Side-chain replacements in a minibinder against a DUF4180 domain-containing protein

The site on this DUF4180 domain-containing protein poses a problem of mixed chemistry. Its largely helical surface sets aromatic and aliphatic side chains among amides and charges, so a binder must cover nonpolar patches without stranding the polar groups beside them. All structures and outcomes here are model predictions, not experimental results.

Target sequence: MFTIKDFSGRKVIIGDDSGTLLTSERDVNDWISAAWDAEATLVVVPVSRLNEDFFQLSNRIAGGIIQKFVNYRSQLVVIGDISRWVAGSNALRDFVYEANKGREVWFLPDLDALAERLQQNSPS

Starting binder: SKTKKKIKKLIKVLKYKLKEYKKLLKNPPPPPEPSPFNFPPTKESIKKQIISLTEDIEELEKKLQ

A model of the two together, with the target as the first chain:
Amino acid sequence: MFTIKDFSGRKVIIGDDSGTLLTSERDVNDWISAAWDAEATLVVVPVSRLNEDFFQLSNRIAGGIIQKFVNYRSQLVVIGDISRWVAGSNALRDFVYEANKGREVWFLPDLDALAERLQQNSPS
Amino acid sequence: SKTKKKIKKLIKVLKYKLKEYKKLLKNPPPPPEPSPFNFPPTKESIKKQIISLTEDIEELEKKLQ
């Protein structure tokens, strides 16, 4: 199930906290279909919808998933607490820091943080 | 219908991306330094993206017919 919200004039689709896990590039298809149906370019995936393998750098799962969102002109936002993986991996910490500067994938703690980020970036 | 119009637009986006990957395969830039996230384009990763995009386009085109 997906919820559609508008944050500062930008349509966003948000996956429910529970449901099938997004574990591979094939799984991205349902999320992208929902985003394009809603005319949303920003897709929020709760951390609870990702398995721990997403945060394992060497298996390249996150990279493949992110690239597929990029290919489909969609921005991925991961919402939730990722501190336990970041604390255990300097490479993940560095990636999250750099990713949050861009517009391909963001890692944010909650929807309030997303709303604030989009409000600061809203066009005038 | 609106659904078929959105599928056609999506196919155009994917075909544009596929064309870009095919150009990269012909004239690949030097690979950037390796990253644990492995985003940089290597010949292997470019070929994988071409295969994946081709399959996705074919699947979407079937939905139009």

The 65-residue binder has two helices joined by a proline-rich loop. Helix 1 runs along target W36, N71 and Y72, the loop reaches target L57, G63 and F95, and helix 2 offers polar groups to target R26, K68, N71 and Y72. Every replacement is made in the binder and compared with the baseline, the best design so far.

1. Predicted binding under V13P is greatly impaired. Binder V13, in helix 1, rests against target W36 and R73, whereas the proline variant cannot be placed with confidence. Proline lacks a backbone NH, so it probably disrupts the helix that presents this whole face. The baseline stays.

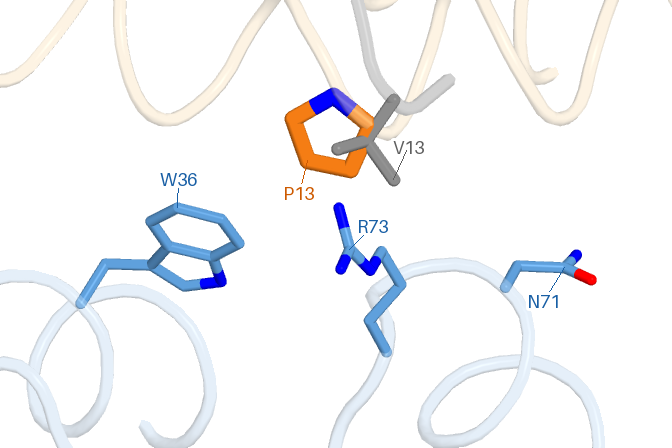
V13P near target W36, N71 and R73, with the old side chain in gray, the new one in orange and target residues in blue. Here and below, any dashes link polar atoms that lie close in one sampled model; the text counts only contacts that most of the models share.

2. According to the prediction, the D56N variant binds far worse than the baseline. Binder D56, in helix 2, forms a salt bridge with target K68 and both touches and hydrogen-bonds to target Y72. Asparagine has nearly the same shape but no charge, and the variant has no reliable pose, suggesting that the carboxylate matters. D56 is retained.

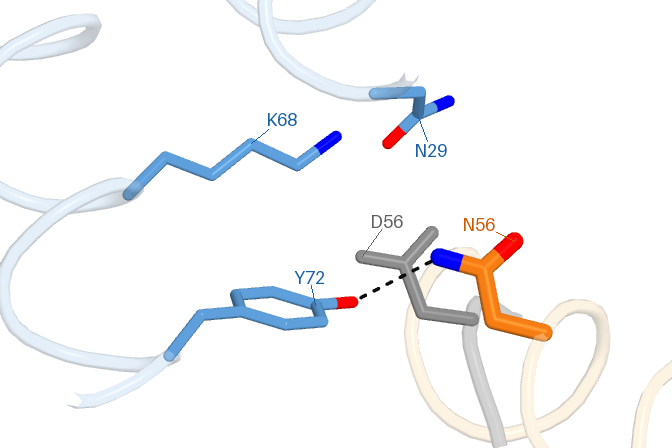
D56N with target N29, K68 and Y72.

3. Predicted affinity for the L53M variant goes down. Binder L53, in helix 2, only grazes target N71, and with methionine the placement becomes uncertain. That faint contact does not explain the loss, though a longer, more flexible chain may fit poorly here. Leucine stays.

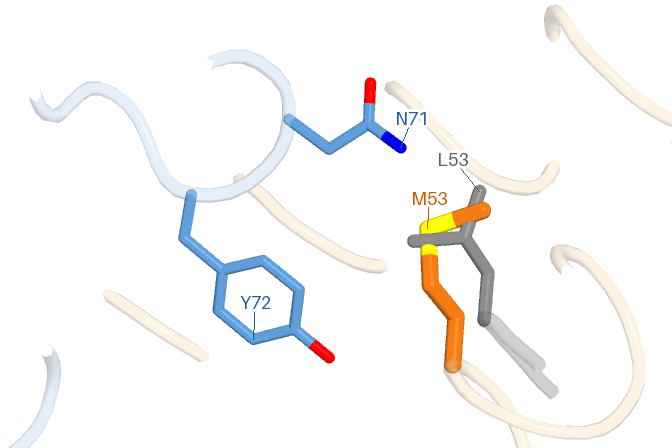
L53M with target N71 and Y72.

4. I'd call F37H neutral for predicted binding. Binder F37, in the loop, lies against target L57 and F95, while histidine keeps only the F95 contact. A smaller, more polar ring seems adequate, but with no advantage it is not adopted.

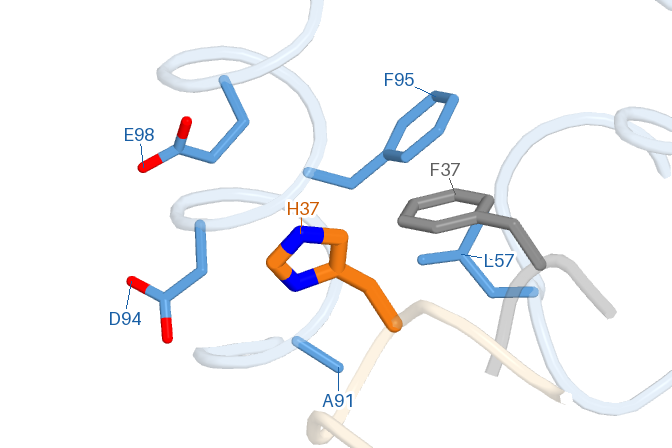
F37H with target L57, A91, D94, F95 and E98, the old binder laid onto the new pose.

5. Under L10Q/P36W/F39M/D56Y, modelled binding is severely impaired. In the baseline, binder L10 in helix 1 meets target W36 and Y72, loop residues P36 and F39 brush target L57 and contact target G63 respectively, and D56 holds its polar contacts. The variant has no dependable pose. Putting an amide against the aromatic patch and removing the carboxylate are both plausible causes, but the four changes cannot be separated. None is kept.

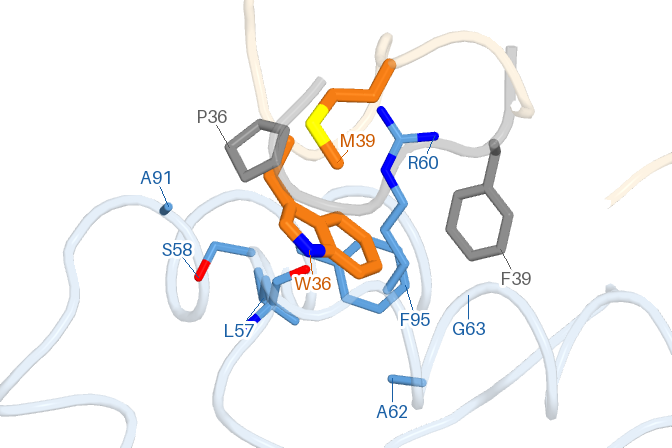
P36W and F39M with target L57, G63, F95 and neighboring residues.

6. The L10I variant is predicted to bind far better than the baseline. Isoleucine touches the same target W36 and Y72 as leucine, and binder L53 now settles against target N71. The contacts change little for so large a gain; branching nearer the backbone may fit the two rings more closely. L10I becomes the baseline.

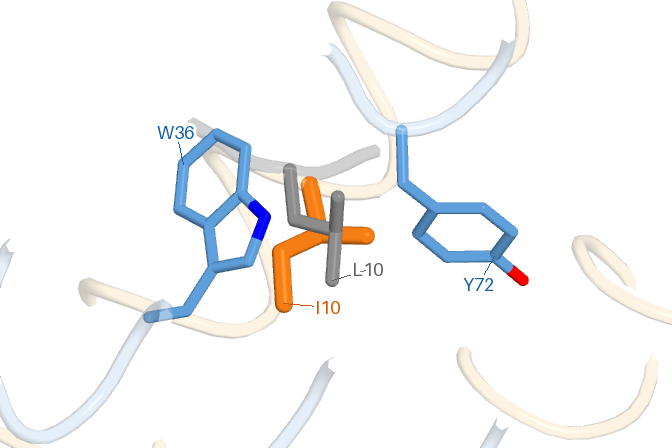
L10I with target W36 and Y72.

7. Computed affinity for the D56S variant falls sharply. Aspartate engages target K68 and Y72, while serine leaves the complex without a convincing arrangement. Its hydroxyl can hydrogen-bond, but it is shorter and, like asparagine, neutral, which again points to a need for the carboxylate. The baseline stands.

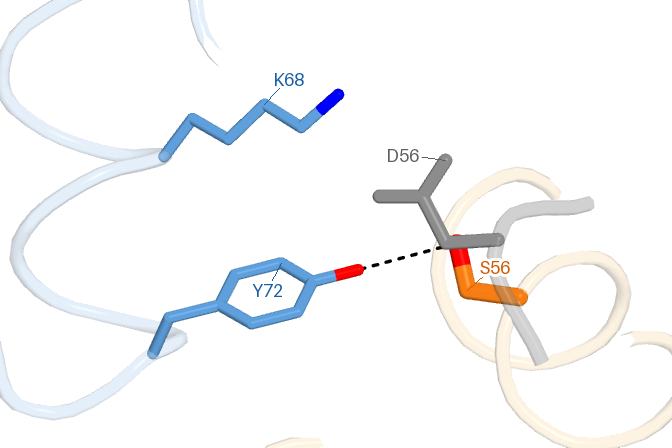
D56S with target K68 and Y72.

8. I'd call P36L/F39H/P41F/L53V a winner for predicted binding. In the loop, binder L36 makes a contact with target L57 that proline does not sustain, while positions 39 and 41 have no steady target contact before or after. The smaller V53 loosens the contact with target N71. Helix 1 also gains: binder K6 reaches target W36, V13 reaches target Y72, and L14 reaches target N71. The new leucine pairing is a plausible contributor, but no replacement is tested alone. All four enter the baseline.

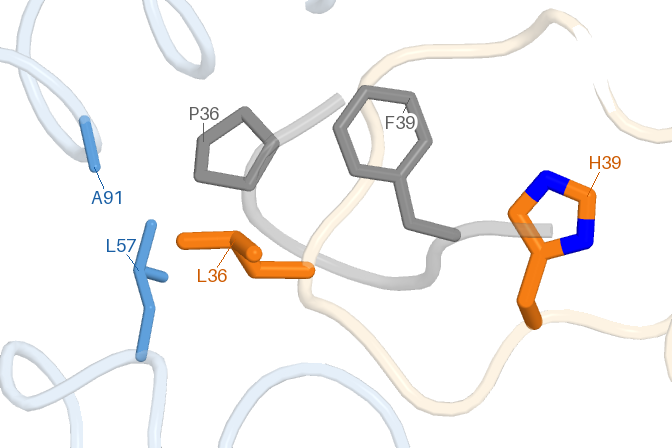
P36L and F39H with target L57 and A91, the old binder laid onto the new pose.

9. With D56E, predicted binding is impaired. In this baseline, binder D56 touches and hydrogen-bonds to target Y72 but no longer bridges to target K68. Glutamate keeps the Y72 contacts and restores the salt bridge, so the contacts do not explain the loss. Its extra methylene may cost strain or flexibility. With the neutral variants, this suggests that both charge and length matter, and D56 remains.

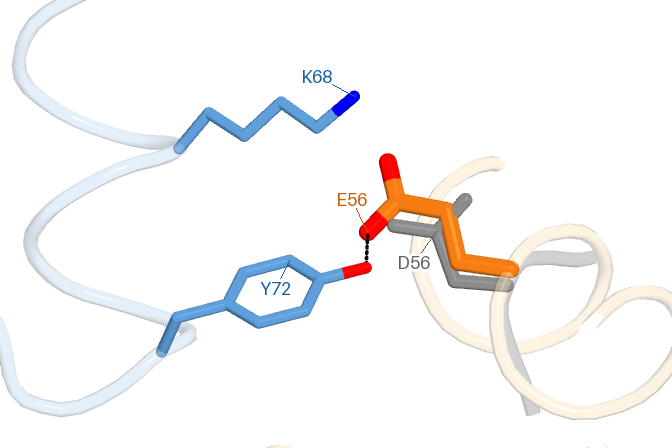
D56E with target K68 and Y72.

10. According to the model, the L14I/K17I/F37A/N38L variant binds far worse than the baseline. Beforehand, binder L14 in helix 1 meets target N71 and Y72, K17 lies along target N71, and loop F37 covers target G63, I66 and F95, while N38 has no steady partner. Afterwards, no trustworthy pose emerges. Alanine removes most of a nonpolar side chain and the two isoleucines reshape the helix face, but the blame cannot be assigned. The set is dropped.

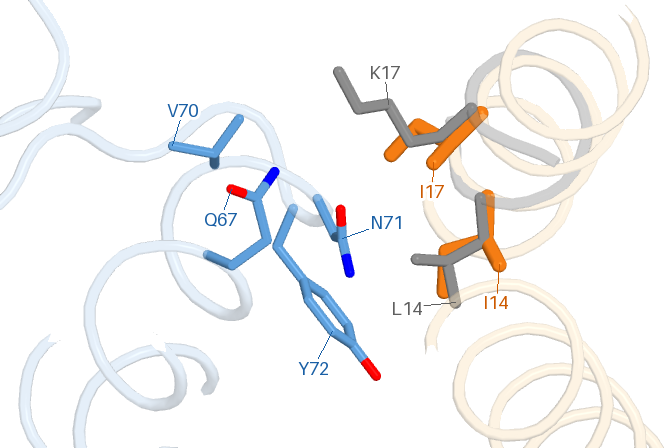
K17I and L14I with target Q67, V70, N71 and Y72, the variant laid onto the earlier design's pose.

11. Predicted affinity for the P40V variant stays about the same. Neither residue at this binder loop position holds a lasting target contact, and the proline's rigidity seems dispensable. The baseline is unchanged.

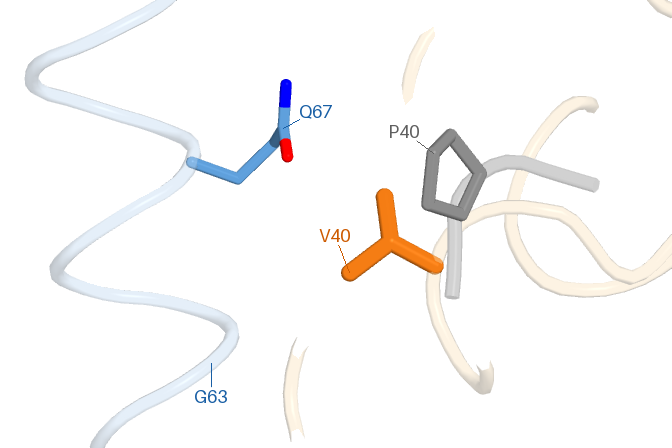
P40V with target G63 and Q67.

12. I'd call S45G neutral for modelled binding. Binder position 45, in helix 2, lies clear of the target with either residue. Glycine tends to weaken helices, but no cost shows here. Serine stays.

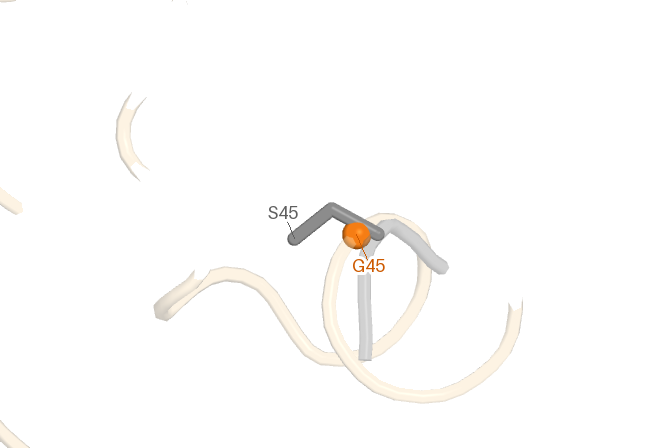
S45G, with no target residue close enough to be drawn.

13. Predicted binding under K9R is essentially preserved. Binder K9, in helix 1, skims target W36, and arginine lies more fully against that ring. Meanwhile binder Q49 loses its contact with target Q67, so the changes may offset each other. K9 is retained.

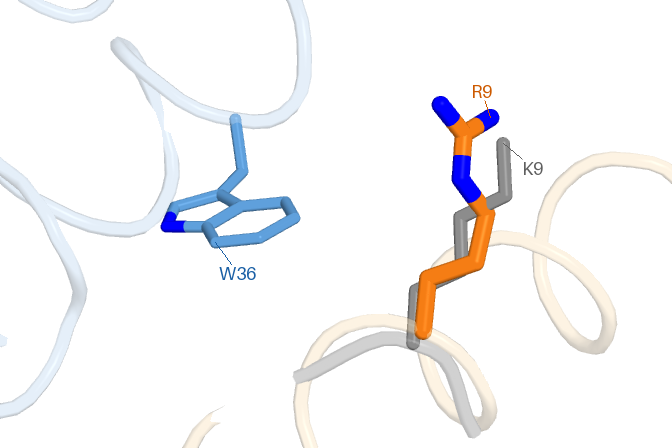
K9R with target W36.

14. The I10F variant is computed to bind worse than the baseline. Phenylalanine keeps target W36 and Y72 and adds target I32, and binder K9 also moves against target W36. The added contacts bring no reward, perhaps because the rigid ring fits less comfortably. Given the leucine result too, shape seems to matter more here than bulk. I10 stays.

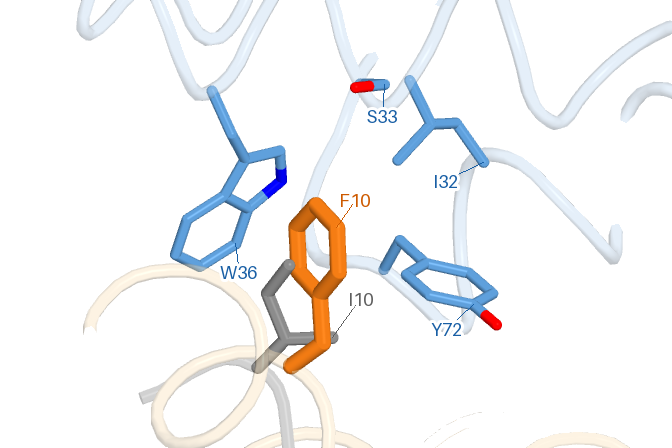
I10F with target I32, S33, W36 and Y72.

15. Expected affinity for the Y16E variant is about level. Binder Y16, in helix 1, has no steady target contact, while glutamate forms a salt bridge with target R73. An exposed ion pair may barely repay the water it displaces. It is not carried forward.

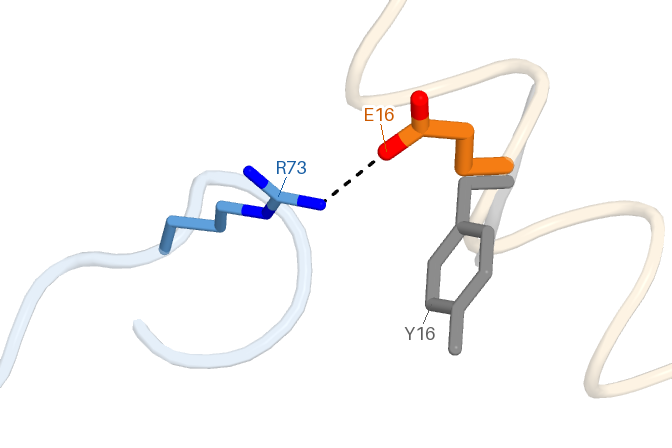
Y16E with target R73.

16. I'd call F37M neutral for predicted binding. Binder F37 covers target G63, I66 and F95, whereas methionine only brushes F95 and the pose shifts. The lost contacts do not account for the even outcome, but, as with histidine, the loop appears to tolerate another sizeable side chain. F37 remains.

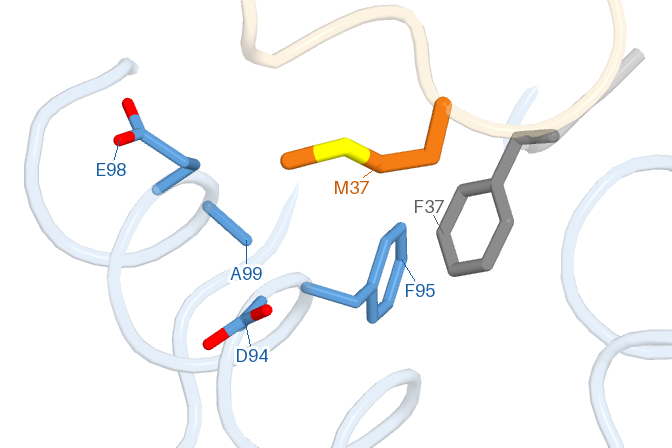
F37M with target D94, F95, E98 and A99, the old binder laid onto the new pose.

The best design comes from trial 8 and carries L10I/P36L/F39H/P41F/L53V. It is predicted to bind far better than the start, with a confidently modelled interface.

Final binder: SKTKKKIKKIIKVLKYKLKEYKKLLKNPPPPPEPSLFNHPFTKESIKKQIISVTEDIEELEKKLQ

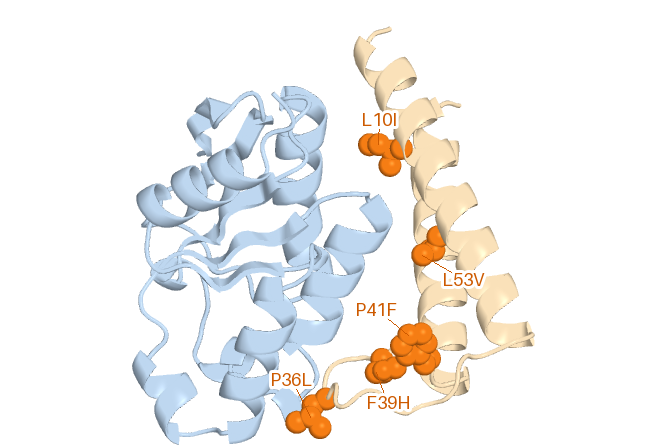
The final complex, with the target pale blue, the binder pale orange and side chains that differ from the start as orange spheres.

Against this target, the predictions favor an unbroken helix 1 with compact aliphatic side chains facing target W36 and Y72: isoleucine at binder position 10, supported by V13 and L14. They also favor aspartate at binder position 56, hydrogen-bonded to target Y72, over every alternative tried.

Polar contacts, not tested singly, surround this core. Binder K6 forms a salt bridge with target D37 and hydrogen-bonds to the backbone of target W36 and D37. Binder Y21 hydrogen-bonds to target Q67 and N71, and that same N71 also takes a hydrogen bond from binder Q49 and contacts binder K17. In the loop, binder L36 covers target L57 and binder F37 covers target G63, I66 and F95, although histidine or methionine at 37 does about as well.

The predictions argue against proline at binder position 13, phenylalanine at 10, methionine at 53, and a neutral or longer side chain at 56. Extra contacts alone, even new salt bridges, do not reliably improve predicted binding.